Designing a Minibinder Against a Methanococcoides HIT Family Protein

The starting design is an 85-residue minibinder that rests a helix and a strand against a HIT family protein from Methanococcoides. Every structure and outcome here comes from computer prediction, not experiment.

Target: MLKIAQFLLRFVRGHTVVAPKKHYDSFTDMPTEDAGSLFTTVKMLTGMLEDAMSADGSNVGLNNKAAAGQLVPHVHVHIIPRMDGDNGGSMHSIVAVSGAGNDLEELAESLRVD

Starting design: MSKERKINFKKLLKQILENRKKFPENVEIKIPFDPEDVTEKEIEEGLEEFKDKIKEAKEEEGVDIIIKYGPIPTLVIKKNKKKKN

The predicted pose of the binder on its target:
């Protein structure tokens, strides 16, 4: 667990984790009231971290289940403070646009006029 | 050019303490610090500056605010259930 936390957090300054005390493998396993308390805390902490870093924004989210890259089988929410010009992505970057690159190369070749 | 940005540990700790009544009992918060961004000296100075407020938070609201040292110093915040007389 500690080694996984080190890996996840070394790449982003101010990266914060908020987790329920009770064990839930998956976010959708959480009772609604517990999920509410979790995200109330996340909202408050996001504001504090933005202030403490003079951050220009933040990403807030979680990976739910192995298909989404959940490495630790316990619910945890990530808060990732962002700065203008930090060259980071957004949630749109989580899934690579597959097939489009191949199709674009084929389309470009089909449009050649020789 | 971007502005130099770093975590203001004392400001963060002050805000945590000012909001200590709002922490739910069923949540734990972990804030790791890259030692290149926040030094152990900065952490220790902040803990010393607010030591009385940290003690009050634990005694009055049951909020533990602790640093776990190691390769990556981590601020851990959690609220324990308080018993009333």
């Amino acid at each position: 667990m500690l080694k996984i936390a080190q890996f996840l957090l070394r790449f982003v300054r101010g990266h914060t984790v908020v987790a329920p005390k009770k064990h839930y493998d998956s976010f959708t396993d959480m009772p609604t009231e517990d999920a509410g308390s979790l995200f109330t805390t996340v909202k408050m902490l996001t504001g504090m971290l933005e202030d403490a870093m003079s951050a220009d924004g933040s990403n807030v989210g979680l990976n739910n289940k192995a298909a989404a890259g959940q490495l630790v089988p316990h619910v945890h929410v990530h808060i990732i403070p962002r700065m203008d010009g930090d060259n980071g992505g957004s949630m749109h970057s989580i899934v690579a646009v597959s097939g489009a690159g191949n199709d674009l190369e084929e389309l470009a070749e089909s449009l050649r006029v020789d | 050019m971007s502005k130099e940005r770093k975590i203001n540990f004392k400001k963060l700790l002050k805000q945590i303490l000012e909001n200590r009544k709002k922490f739910p009992e069923n949540v734990e918060i972990k804030i790791p610090f890259d030692p290149e961004d926040v030094t152990e000296k900065e952490i220790e100075e902040g803990l010393e500056e607010f030591k009385d407020k940290i003690k009050e938070a634990k005694e009055e609201e049951g909020v533990d605010i602790i640093i776990k040292y190691g390769p990556i110093p981590t601020l851990v915040i959690k609220k324990n259930k308080k018993k009333k007389n």

The binder's helix lies along the target's Met44, Met48 and Ala52, while its first strand pairs with the target's backbone at Val17 and Ala19. Each trial alters the best design so far, called the parent. Changed residues are the binder's, and the partners they contact are the target's.

Problem: The first trial makes Val27→Met, Ile31→Leu and Asn80→Asp. Val27 touches Leu38 and Thr41, Ile31 meets Thr16, and Asn80 grazes Lys21. What happens?

Solution: The trial underperforms in silico, and the parent stays. No reliable binding arrangement emerges. Losing two β-branched residues, which favor strands, may unsettle the pairing.

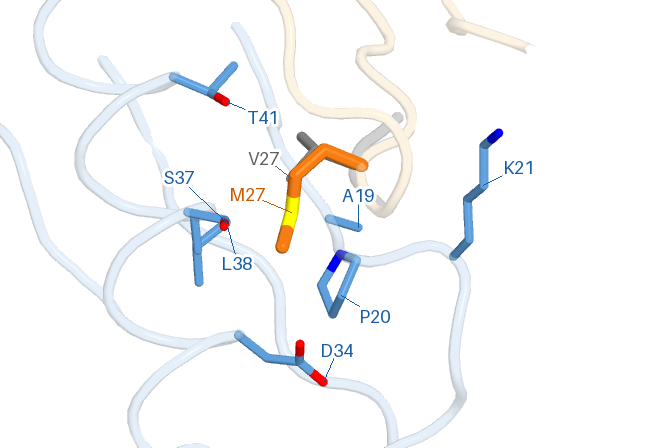
Val27→Met near Leu38 and Thr41, with the old side chain gray, the new one orange and target residues blue. Each close-up shows one of several predicted models, with close polar atoms joined by dashes; the discussion ignores those that don't recur across predictions.

Problem: Lys30 pairs with Val17's backbone, Pro71 lacks a steady partner, and Lys78 brushes Lys21. How do Lys30→Asp, Pro71→Lys and Lys78→Gln fare?

Solution: They are predicted to boost binding and form the new parent. Asp30 keeps the pairing, Lys71 grazes Gln6, and Gln78 settles against Lys21, perhaps because charge repulsion is relieved.

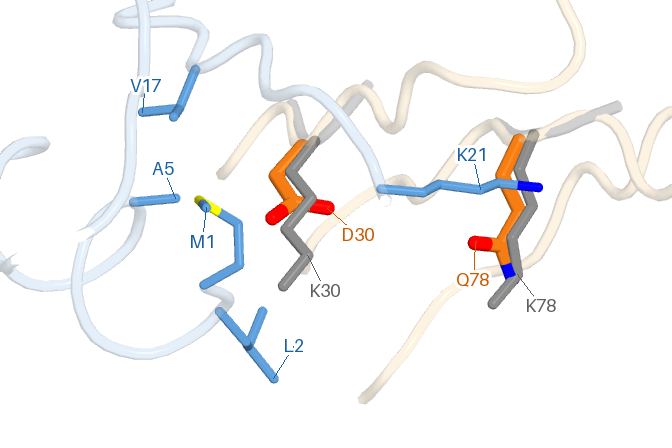
Lys30→Asp and Lys78→Gln with the target's Val17 and Lys21.

Problem: What follows from Arg5→Ile, Ile31→Glu and Asp34→Glu? Arg5 reaches Pro81, Met83 and Asp86, Ile31 touches Thr16 and Leu49, and Asp34 forms a salt bridge with Arg13.

Solution: The set is expected to hurt badly and is dropped. No dependable placement is found, possibly because Glu31 brings charge to a greasy spot.

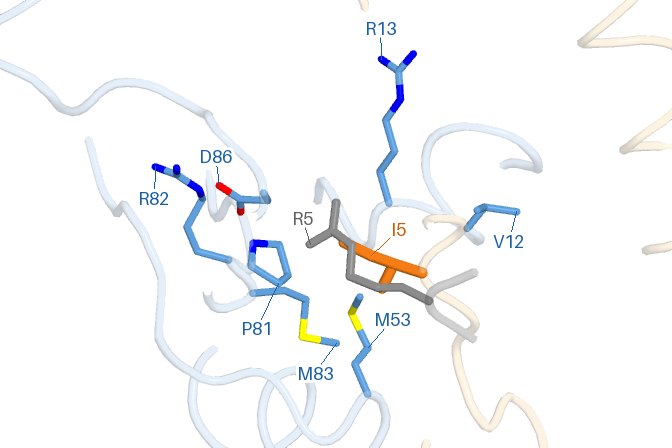
Arg5→Ile near the target's Pro81, Met83 and Asp86.

Problem: Lys11 touches Asp51, Leu12 sits against Met48, Leu49 and Ala52, and Ile72 meets Gln6 and Leu9. What about Lys11→Arg, Leu12→Ala and Ile72→Trp?

Solution: This trial underperforms severely in silico, leaving the binding arrangement uncertain. Alanine may be too small to cover leucine's hydrophobic patch. The parent stands.

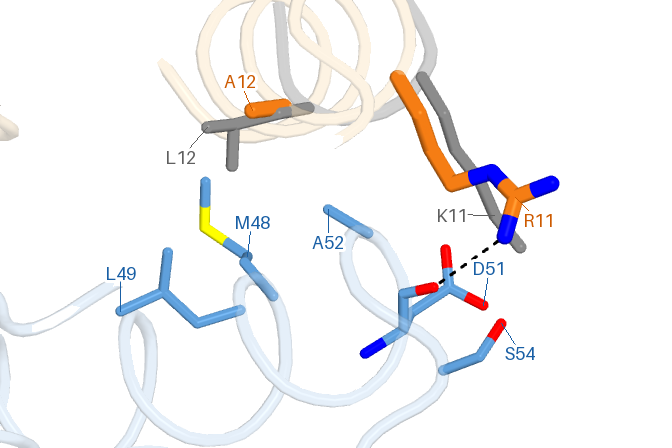
Lys11→Arg and Leu12→Ala beside the target's Met48, Leu49, Asp51 and Ala52.

Problem: Consider Asn8→Asp, Ile16→Met, Lys22→Leu and Asp30→Arg. Asn8 and Asp30 bond through their backbones to Ala52 and Val17, Ile16 skims Met48, and Lys22 touches Met44. What is the effect?

Solution: They are predicted to diminish binding sharply and are discarded. The backbone bonds and position 22's contact survive, and Met16 gains Leu45, though the binder's Asn19 and Gln78 lose contacts. This hardly explains so large a drop.

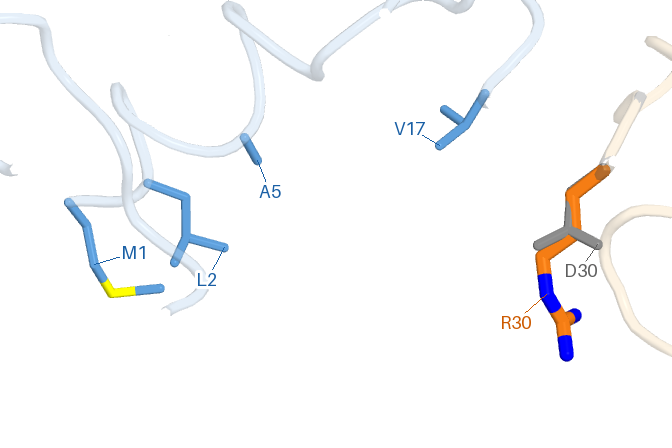
Asp30→Arg near the target's Met1, Ala5 and Val17.

Problem: Ile16 skims Met48, Glu28 and Asp30 pair with Ala19 and Val17, and Thr74 touches Leu2. How do Ile16→Leu, Glu28→Thr, Asp30→Ile and Thr74→Val compare?

Solution: Predicted binding is about level, so the parent remains. The new side chains touch Met48, Met1, Ala5 and Leu9, respectively. The strand pairing persists, probably because it uses backbone atoms.

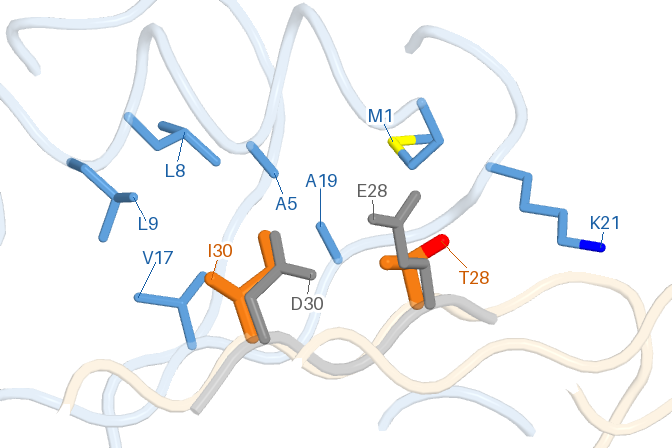
Asp30→Ile and Glu28→Thr with the target's Met1, Ala5, Val17 and Ala19.

Problem: Arg5 and Asp37 form salt bridges with Asp86 and Arg13, while Glu25 and Gln78 contact Lys21. What do Arg5→Lys, Glu25→Tyr, Asp37→Val and Gln78→Glu do?

Solution: They are expected to make little difference and are not kept. Both bridges vanish, Tyr25 retains its backbone bond, and Glu78 gains a bridge to Lys21, which may compensate.

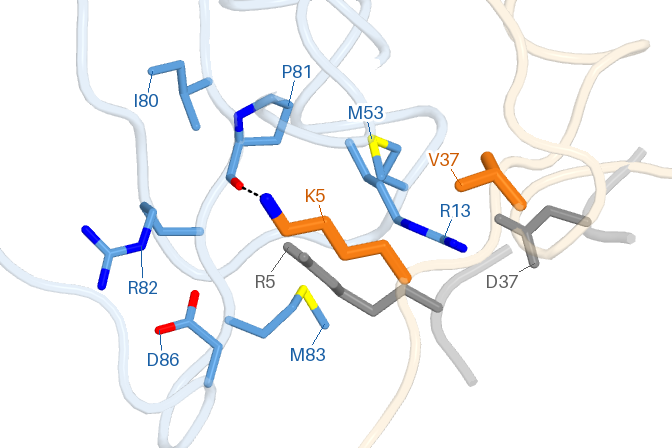
Arg5→Lys and Asp37→Val near the target's Arg13, Met83 and Asp86.

Problem: Take Asn19→Trp, Asn26→Leu, Ile29→Trp and Pro32→Met. Asn19 touches Met44 and Met48, Asn26 bonds to Lys21 and Asp34, Ile29 meets Val18, Thr41 and Leu45, and Pro32 meets Ala5, Leu9 and His15. What results?

Solution: The design underperforms in silico and is set aside. Both tryptophans touch Thr41, Leu26 loses its hydrogen bonds, and the strand slips, with Met32 now pairing with Val17. Added bulk may force the shift.

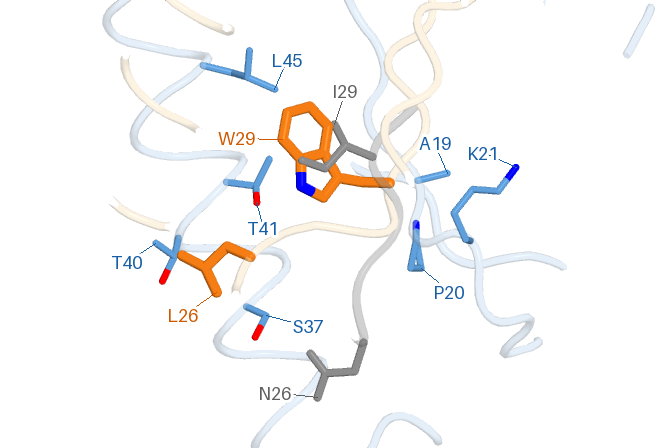
Ile29→Trp and Asn26→Leu near the target's Ser37, Thr40, Thr41 and Leu45, with the old binder laid onto the new pose.

Problem: Arg5 reaches Met83 and Asp86, Leu12 covers its hydrophobic patch, and Asp37 pairs with Arg13. How do Arg5→Met, Leu12→Arg and Asp37→Asn perform?

Solution: They are expected to hurt, so the parent holds. Met5 keeps Met83 and Asn37 only grazes Arg13. Arg12 leaves the patch to bond with Thr16, and nearby helix contacts with Asp51 disappear, suggesting that charge fits poorly at position 12.

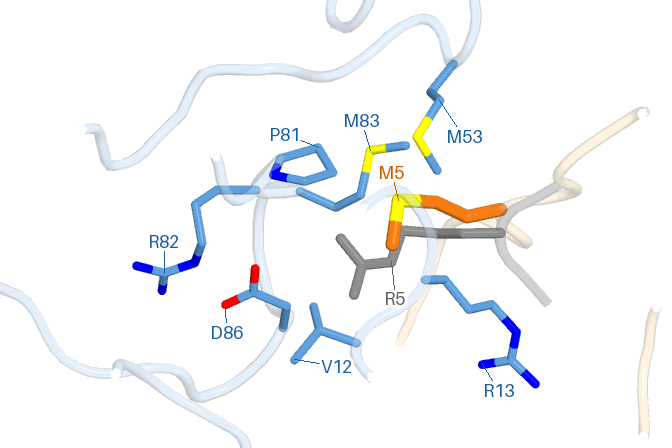
Arg5→Met among the target's Arg13, Met53 and Met83.

Problem: Ile7 touches Met53, Gln15 touches Met48 and bonds to Asp51, and Lys3 and Glu36 lack steady partners. What comes of Lys3→Leu, Ile7→Met, Gln15→Lys and Glu36→Asp?

Solution: The combination outperforms in silico and becomes the parent. Met7 adds Ala52, and Lys15 forms a salt bridge with Asp51 while still touching Met48. Either could contribute, whereas Leu3 and Asp36 make little or no contact.

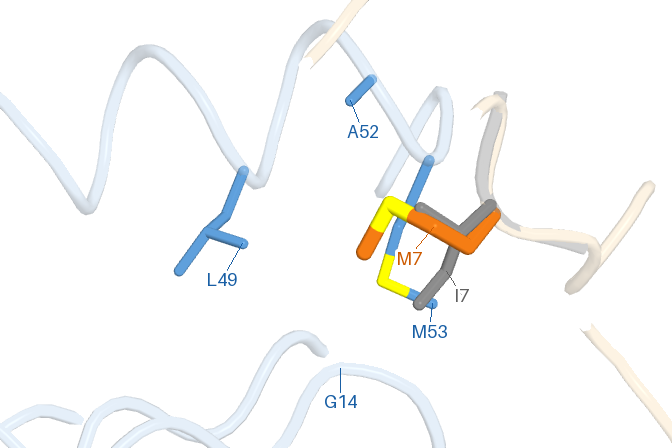
Ile7→Met beside the target's Ala52 and Met53.

Problem: Glu25 and Lys79 bond to Lys21 through their backbones, and Ile29 meets Val18, Thr41 and Leu45. What about Glu25→Leu, Ile29→Val and Lys79→Arg?

Solution: Predicted binding barely moves, and the parent is retained. Both backbone bonds persist. Val29 loses Thr41 but keeps Val18 and Leu45, which appears sufficient.

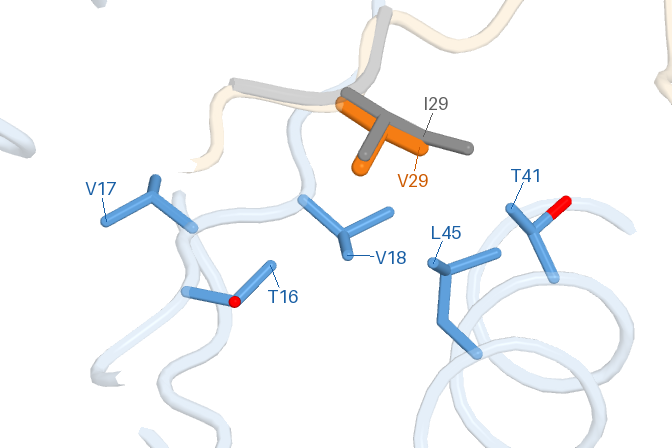
Ile29→Val with the target's Val18, Thr41 and Leu45.

Problem: How do Lys22→Gln, Pro32→Val and Asp37→Ala fare? The old residues contact Met44, His15 and Arg13, respectively.

Solution: They are predicted to diminish binding and are dropped. Gln22 keeps Met44, Val32 touches Ala5 and bonds to His15's backbone, and Ala37 loses the salt bridge. That bridge seemed dispensable earlier, so losing proline's rigidity may matter more.

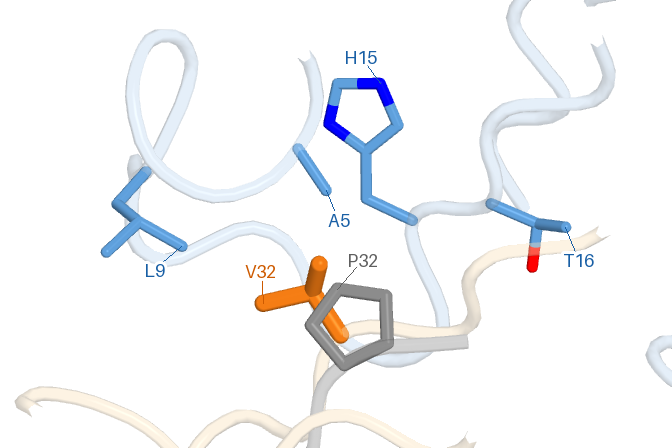
Pro32→Val near the target's Ala5 and His15.

Problem: Leu12 covers Met48, Leu49 and Ala52, Lys15 bridges to Asp51, and Glu28 pairs with Ala19. What follows from Leu12→Phe, Lys15→His and Glu28→Gln?

Solution: This set is expected to hurt and is not adopted. Phe12 and Gln28 keep the same partners, while His15 trades the salt bridge for a hydrogen bond. The binder's Lys11 loses Ala52, perhaps because the phenyl ring nudges the helix.

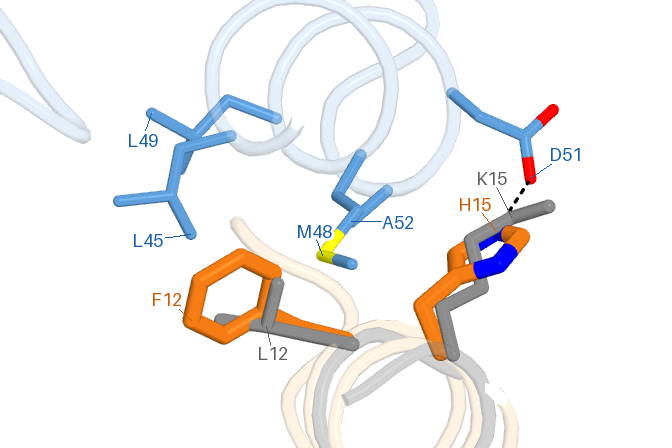
Leu12→Phe and Lys15→His against the target's Met48, Leu49, Asp51 and Ala52.

Problem: Consider Lys11→Arg, Leu12→Lys, Glu28→Tyr and Asp34→Ser. Lys11 contacts Asp51 and Ala52, Leu12 covers its patch, Glu28 pairs with Ala19, and Asp34 touches Phe11. What happens?

Solution: The trial underperforms heavily in silico, and the parent stays. Tyr28 gains Pro20 and Lys21, but Arg11 loses Asp51, Ser34 leaves Phe11, and Lys12 loses Met48 and Ala52. Charge in the hydrophobic patch is again a plausible cause.

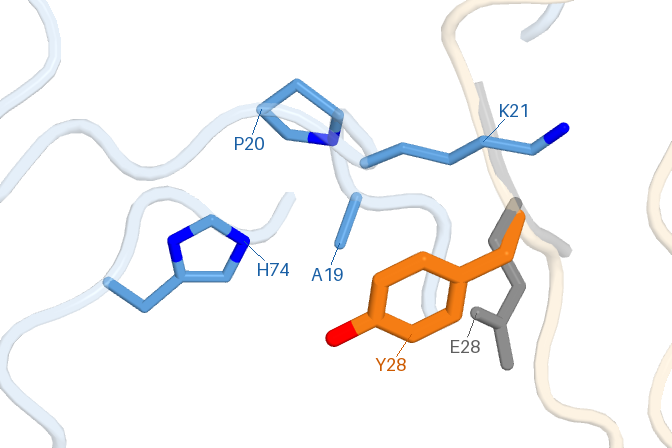
Glu28→Tyr beside the target's Ala19, Pro20 and Lys21.

Problem: Leu12 and Lys15 share Met48, Lys15 also bridges to Asp51, and Asn26 bonds to Lys21 and Asp34. How do Leu12→Trp, Lys15→Arg and Asn26→Pro compare?

Solution: They are predicted to diminish binding greatly and are discarded. Trp12 spreads to Thr16 and Leu45, and Arg15 keeps the bridge, but Pro26 loses its hydrogen bonds. Proline has no backbone NH to donate, and tryptophan may crowd the helix.

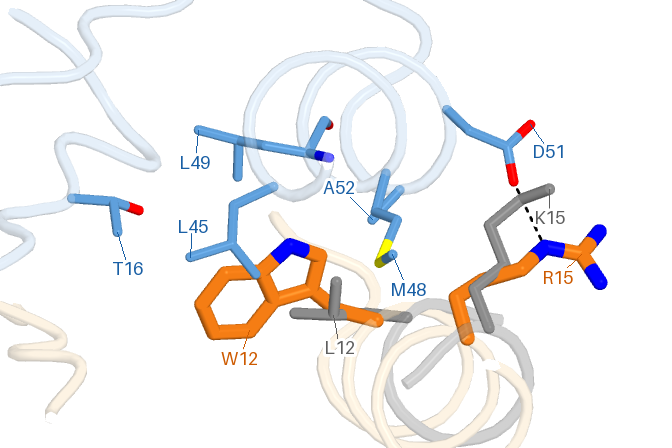
Leu12→Trp and Lys15→Arg with the target's Leu45, Met48, Leu49 and Asp51.

Problem: Ile29 meets Val18, Thr41 and Leu45, Asp30 pairs with Val17, Lys68 has no steady partner, and Lys79 bonds to Lys21. What do Ile29→Val, Asp30→Gln, Lys68→Glu and Lys79→Arg do?

Solution: Together they are expected to help, giving a new parent. Gln30 adds hydrogen bonds to the backbone of Leu2, Ile4 and Ala5, and Glu68 forms a salt bridge with Lys3. These are the likelier contributors, since Val29 and Arg79 appeared earlier without a gain.

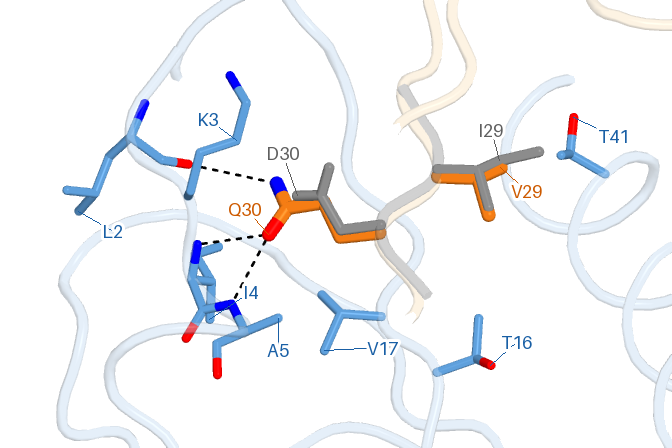
Asp30→Gln and Ile29→Val near the target's Leu2, Lys3, Ile4, Ala5 and Val17.

Problem: What about Asn8→Gln, Lys15→Tyr, Ile72→Val and Val76→His? Asn8 bonds to Ala52, Lys15 bridges to Asp51, Ile72 contacts Gln6 and Phe11, and Val76 touches Lys3.

Solution: The design performs much like the parent in silico and is not kept. Gln8 and Val72 retain their partners, and His76 moves to Met1. Tyr15 loses the bridge but still covers Met48 and Asp51, which may suffice.

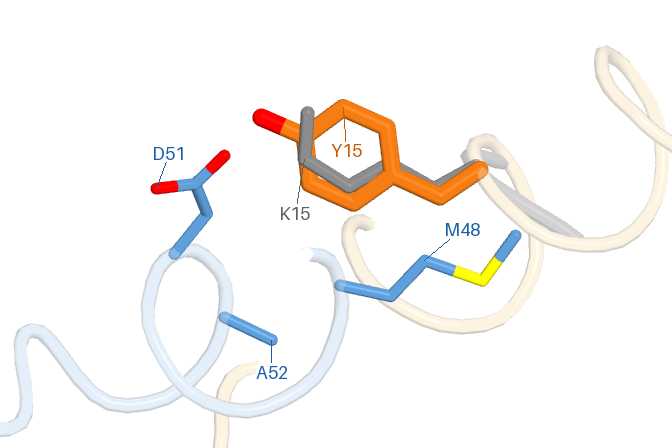
Lys15→Tyr beside the target's Met48 and Asp51.

Problem: Arg5 contacts Ser54, Asp56 and Met83, Phe23 touches Met44 and Leu45, Asn26 bonds to Lys21 and Asp34, and Lys71 bonds to Gln6. How do Arg5→Met, Phe23→Met, Asn26→Asp and Lys71→Leu fare?

Solution: Little change in binding is predicted, so the parent stands. Met5 lies against Met53, Pro81 and Met83, while Met23 makes only light contact. Asp26 sits near the like-charged Asp34 but bonds to Ser37. It and Leu71 keep their backbone bonds, which may cushion the changes.

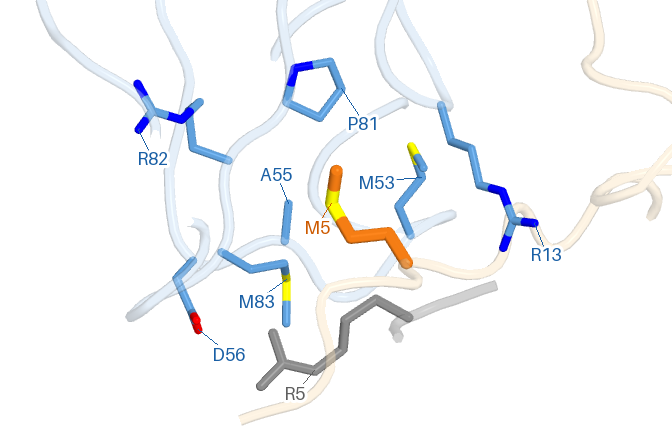
Arg5→Met among the target's Met53, Pro81 and Met83.

The best design is the one from the trial that introduced Gln30 and Glu68. It far outperforms the starting design in silico, with a confidently predicted interface.

Final design: MSLERKMNFKKLLKKILENRKKFPENVEVQIPFDPDDVTEKEIEEGLEEFKDKIKEAKEEEGVDIIIEYGKIPTLVIQRNKKKKN

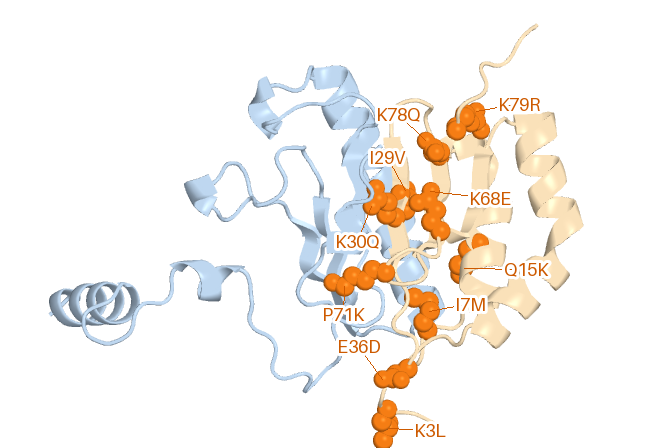
The final complex, with the target pale blue, the binder pale orange and side chains that differ from the start as orange spheres.

The predictions favor a binder that pairs its backbone with the target's Val17, Ala19 and Lys21 and covers the neighboring hydrophobic helix face. They favor leucine at binder position 12, against the target's Met48, Leu49 and Ala52, and compact β-branched side chains at 27, 29 and 31. The best design also has Lys15 facing the target's Asp51, Gln30 bonding to its N-terminal backbone, and Glu68 beside its Lys3. Binder positions 5 and 25 appear more tolerant.

Because changes always come in groups, the cautions are inferences. The predictions disfavor designs with a tiny, aromatic or charged residue at binder position 12, tryptophan at 29, leucine or proline at 26, or a replacement for Ile31 or Pro32.